Designing a minibinder against an archaeal RNase P subunit

The target was RNase P subunit p30 from a Candidatus Woesearchaeota archaeon. Its site was a patch of helices and adjoining loops, faced by a helical binder of 80 residues.

Target sequence: MACDIVLMNKDKEIEDFARKLGFTKVFFKEDIKSLKILQTENYSEKRKVIERKQIKILLNPHLLSVKDSLHYRRSGLDHILCNVMHKNNVAMAFTLNSLNNYIEIGRLMQNILLCRKYKVKVLFFSFAENVYGLKSKSDIESLLQVLGMTPGESKNALEFNSFIN

Starting binder: SAKEIFERIKRGVESSDDKEALYQEFQEELERLQKNAKSDSDSKFYALLEALLKSFLREGDITKEQAIDRIERAYRIFFS

Backbone model:
Amino acid sequence: MACDIVLMNKDKEIEDFARKLGFTKVFFKEDIKSLKILQTENYSEKRKVIERKQIKILLNPHLLSVKDSLHYRRSGLDHILCNVMHKNNVAMAFTLNSLNNYIEIGRLMQNILLCRKYKVKVLFFSFAENVYGLKSKSDIESLLQVLGMTPGESKNALEFNSFIN
Amino acid sequence: SAKEIFERIKRGVESSDDKEALYQEFQEELERLQKNAKSDSDSKFYALLEALLKSFLREGDITKEQAIDRIERAYRIFFS
Repeated sequence: MACDIVLMNKDKEIEDFARKLGFTKVFFKEDIKSLKILQTENYSEKRKVIERKQIKILLNPHLLSVKDSLHYRRSGLDHILCNVMHKNNVAMAFTLNSLNNYIEIGRLMQNILLCRKYKVKVLFFSFAENVYGLKSKSDIESLLQVLGMTPGESKNALEFNSFIN
Repeated sequence: SAKEIFERIKRGVESSDDKEALYQEFQEELERLQKNAKSDSDSKFYALLEALLKSFLREGDITKEQAIDRIERAYRIFFS
């Protein structure tokens, strides 16, 4: 039962087209507020809201304006944050428009491995702004495998309806 | 063209004994192609190829077989 989240107003034609692409459930712009999603670069804010169980989804943590240090890459997650995310059932999610350059993609690939190690759920949303931004389920699952997810992880990343309800 | 660079990179990964030289060969071209890309989709493809080459360069990250498979998948996703 694959799902997607789109940045469009509810529309039956979009639902019907998404079903042809392999998605049985679509969440629309109107639904997003209730999904408890946070995107932030502020580490203290991430810790606080995750520890307090105020969010379900940490969005695009790999999108950082800070440069890597000399000896390691900063990817937006670490083992401490991942442990609390796992404990409190907070997922990491990322979107198609977060894949803009090799630095961001590299950080994301690192976070996918880190989430696997610490058993943090990884989700994908298209966040399509129009019908041309929609992608088929099989194309997305293949893209997720390019990024280093296993076939099982790639399938699970789109099956999040029960997680967010 | 995207097909031309994809095929050159794939052949380079298959045959190269020097991963650093391979990355250096394509880095500037991929960044130029991304900068001049005519669509967001093309831009993402070139960014993804550069990320995959960087991952292949890193010792122990991905194997030659994994790199070739992922490069082929990326091309099919964006240009099939």

All structures and binding effects here were computed, so however plausible they seem, they remain predictions. Each step edited the incumbent, the best design so far, and was compared with it.

The first step made Y23I and L52I, and the interface was predicted to bind worse. Binder I52, in helix 3, lay against target V146 as leucine had, while position 23 in helix 2 lost its faint touch on target Y102. Isoleucine branches near the backbone and may suit these helices less well, but the contacts explained little.

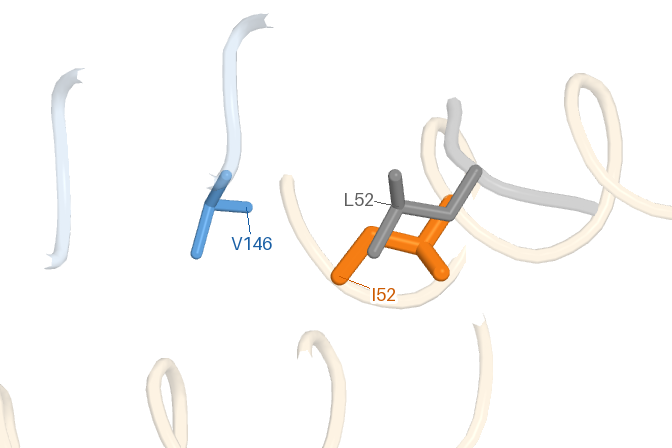
L52I beside target V146, with the old side chain gray, the new one orange and target residues blue. In every panel, a dashed line is a polar contact in that particular model; only those that persist from model to model count as bonds in the text.

Edited by R70N and I77P, the binder was expected to bind far less strongly. In helix 4, R70 had rested on target V146 and hydrogen-bonded to its backbone, whereas the shorter asparagine hardly reached it. P77 traded target S142 for D139, and proline probably strained the helix as well.

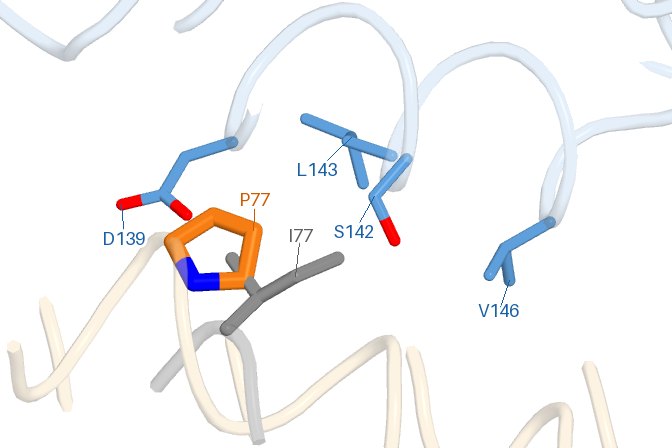
I77P with target D139, S142, L143 and V146.

The R70K, R73Y variant showed greatly reduced predicted binding. K70 still hydrogen-bonded to the target backbone, at both Q145 and V146. Binder R73, also in helix 4, had bonded to target S142 and leaned on V146, but tyrosine only grazed them, a plausible source of the loss.

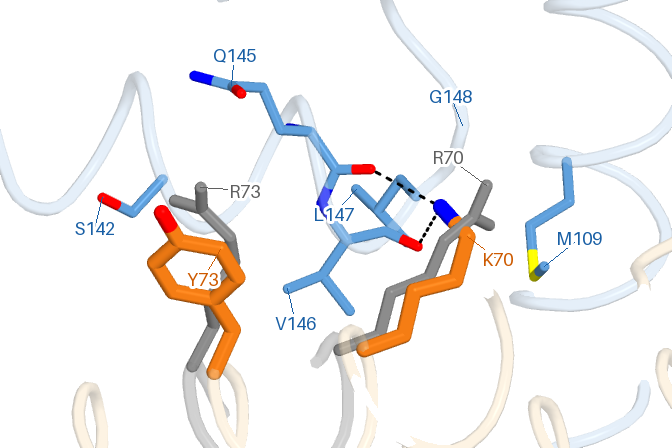
R70K and R73Y near target S142, Q145 and V146.

For the E50N, R70S variant, the modelled interface bound worse. N50, in helix 3, kept glutamate's contact with target Y102. S70 still touched target V146 but lost the backbone hydrogen bond, presumably because serine is too short.

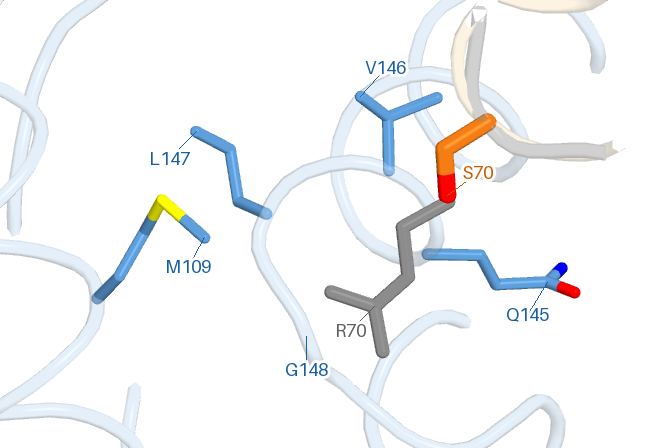
R70S with target Q145, V146 and L147.

With G12A and E50M, the binder was predicted to bind about as strongly. Position 12, in helix 1, had no lasting target contact either way. M50 lay against target Y102 as E50 had, suggesting that this contact needed no negative charge.

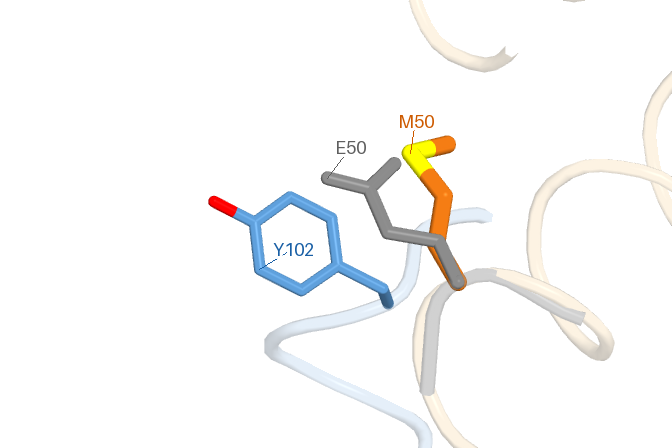
E50M beside target Y102.

The K44E, I77A variant showed much weaker computed binding. K44, in helix 3, had rested on target L96 and L99 and hydrogen-bonded to N100, while glutamate merely brushed the leucines. A77 largely gave up isoleucine's hold on target S142 and L143, as one might expect of a lone methyl group. Either edit could have been responsible.

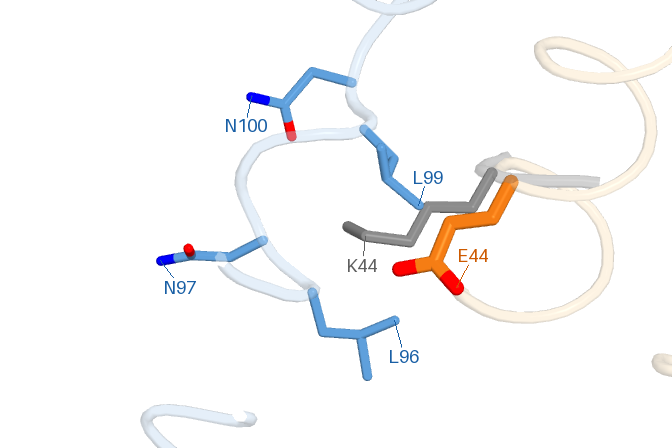
K44E with target L96, N97, L99 and N100.

For the D42A, E50G variant, the interface was predicted to bind much as before. Position 42, in helix 3, stayed clear of the target. G50 nearly lost target Y102, but binder Q27 and E31 now met that ring and may have compensated.

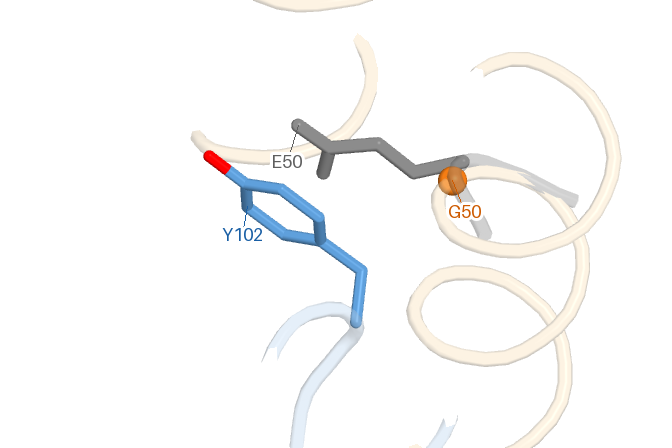
E50G beside target Y102.

Edited by S55A and R70Q, the binder was expected to bind far less strongly. Position 55, in helix 3, skimmed target M109 before and after. Q70 preserved both the packing and the backbone bond at target V146, so the contacts did not account for the drop. Arginine's particular shape and charge may have mattered beyond that bond.

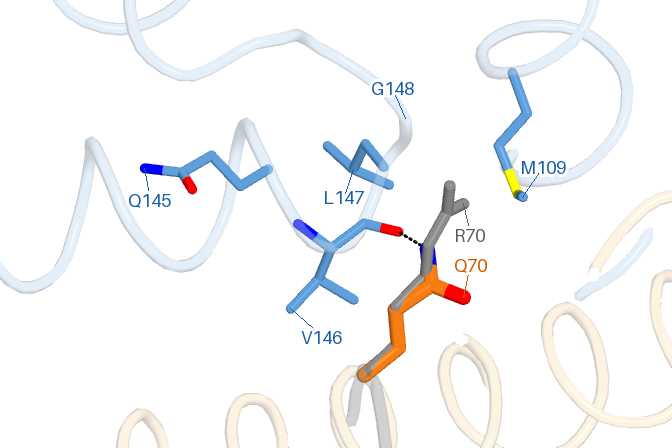
R70Q with target Q145, V146 and L147.

The R58S, R70F variant showed sharply reduced predicted binding. Serine removed a like-charge pairing between the binder's loop residue R58 and the target's R73, which should in principle help. However, F70 could only lie against target V146, having no side-chain donor for its backbone, and the binder's own R73 lost its bond to target S142.

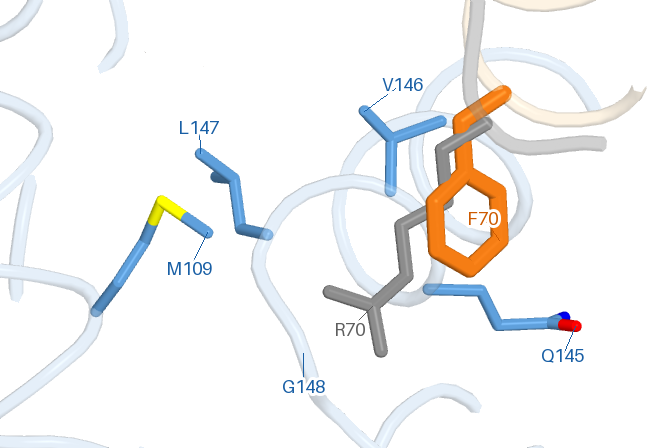
R70F with target Q145, V146 and L147.

For the K44Q, E50Q variant, the modelled interface bound better. Q44 exchanged lysine's contacts for a hydrogen bond to the backbone of target L96, and Q50 stayed against target Y102. Neutral amides may suit these largely uncharged surroundings, although neither edit was tested alone. Both were carried forward in the new incumbent.

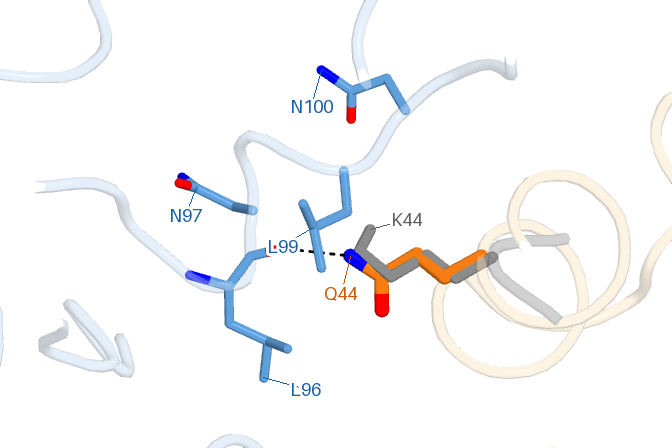
K44Q with target L96, N97, L99 and N100.

With Q50K and A74D, the binder was predicted to bind far less strongly. Q50 had met target Y102, and A74 in helix 4 had lightly touched V146, but the variant could not be placed reliably on the target, leaving no new contacts to read. A charged aspartate beside nonpolar V146 was a reasonable suspect, though the lysine could not be cleared.

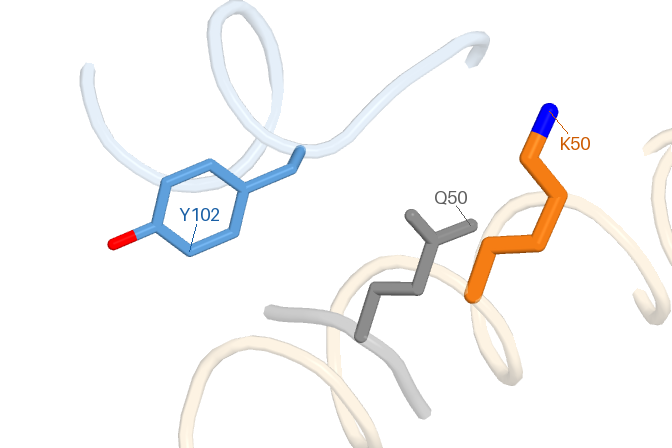
Q50K beside target Y102.

The Q34S, A51T variant showed greatly reduced computed binding. In helix 2, serine lost the hydrogen bond that Q34 had made to the backbone of target N100. A51, in helix 3, had nestled against target Y102 and I105, whereas threonine kept I105 and bonded to the Y102 backbone instead. Lost reach at 34 or crowding at 51 could have outweighed that new bond.

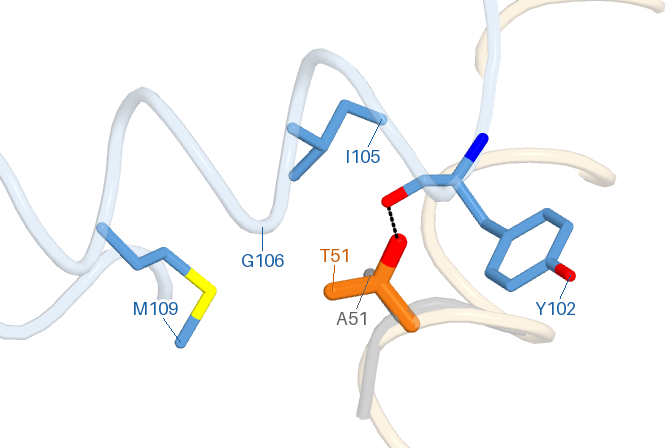
A51T with target Y102, I105, G106 and M109.

For the A47W, F78G variant, the interface was predicted to bind far worse. W47, in helix 3, added target N100 to alanine's contact with N101, but binder Q34 and Q44 lost their backbone bonds, perhaps displaced by the large ring. G78 gave up a slight contact with target L143 and may have loosened helix 4.

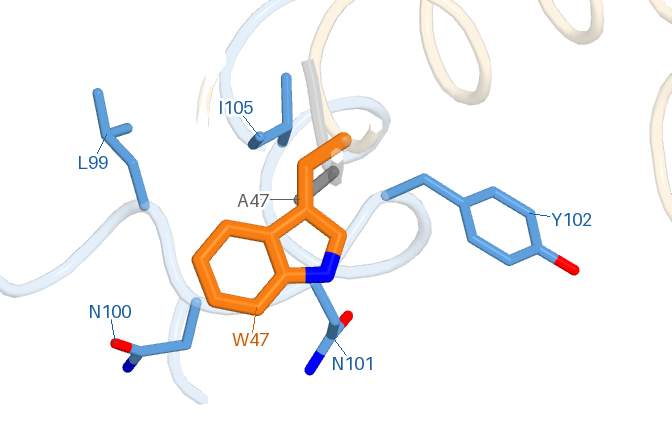
A47W with target N100, N101 and Y102.

Edited by Y23F and A74V, the binder was expected to bind more strongly. F23 settled against target Y102 and V74 against V146, where their predecessors had made only glancing contact. Binder L48 shifted from target V146 to L143, I77 gained D139 and F78 gained K135, although Q44 lost its backbone bond. Closer nonpolar packing was the likely benefit, credited to the pair, and this design became the incumbent.

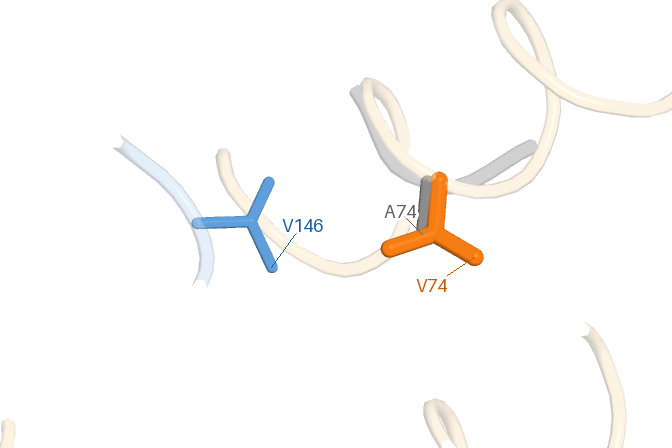
A74V beside target V146.

The A51E, I77Y variant showed reduced predicted binding. E51 added target M109 to alanine's contacts, and Y77 reached target L96 and I140 while leaving S142. Yet binder F23, L48 and F78 lost their contacts with target Y102, L143 and K135, respectively. The larger side chains may have disturbed their neighbours' fit.

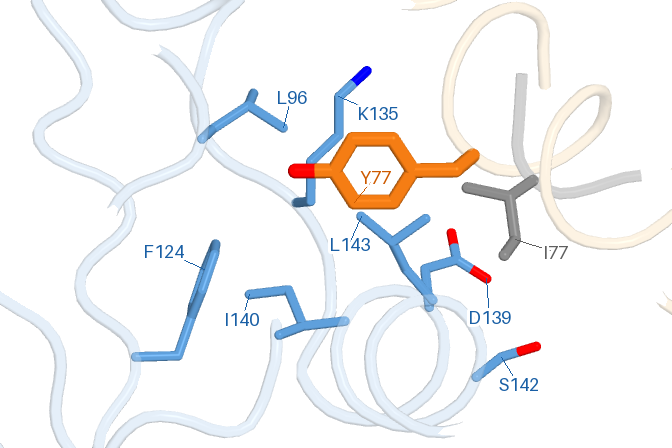
I77Y with target L96, K135, D139, I140 and L143.

The best design overall carried Y23F, K44Q, E50Q and A74V. It was predicted to bind far better than the starting binder, with a confidently modelled interface.

Final binder: SAKEIFERIKRGVESSDDKEALFQEFQEELERLQKNAKSDSDSQFYALLQALLKSFLREGDITKEQAIDRIERVYRIFFS

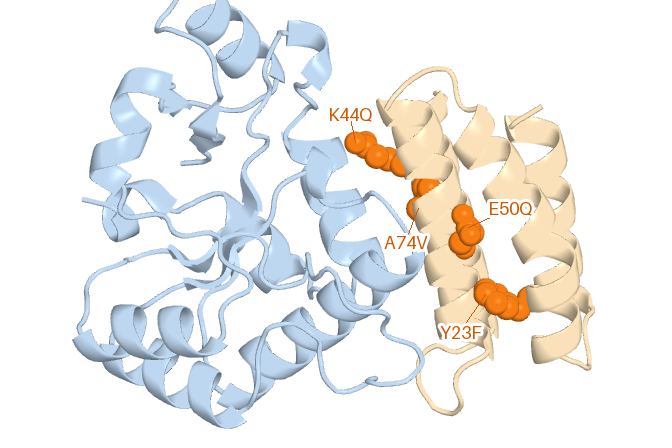
The final complex, with the target pale blue, the binder pale orange and side chains changed from the start as orange spheres.

The predictions favor snug nonpolar packing on two parts of this target. Around target Y102 and I105, they favor binder F23, L48 and a small A51, with A47 against the neighbouring loop. Around target L143 and V146, they favor the medium-sized aliphatic L48, L52, V74 and I77, with F78 against target K135.

They also favor long polar side chains in the binder: Q34 for the target's N100 backbone, R70 for its V146 backbone and R73 for S142 and Q145. Binder position 50 appeared tolerant, with glutamine there and at 44 the preferred pair. Since edits came in pairs, individual blame stays uncertain, but the predictions argue against replacing R70 or I77, enlarging A47 or A51, placing an acid at 44 or 74, and putting proline or glycine in helix 4.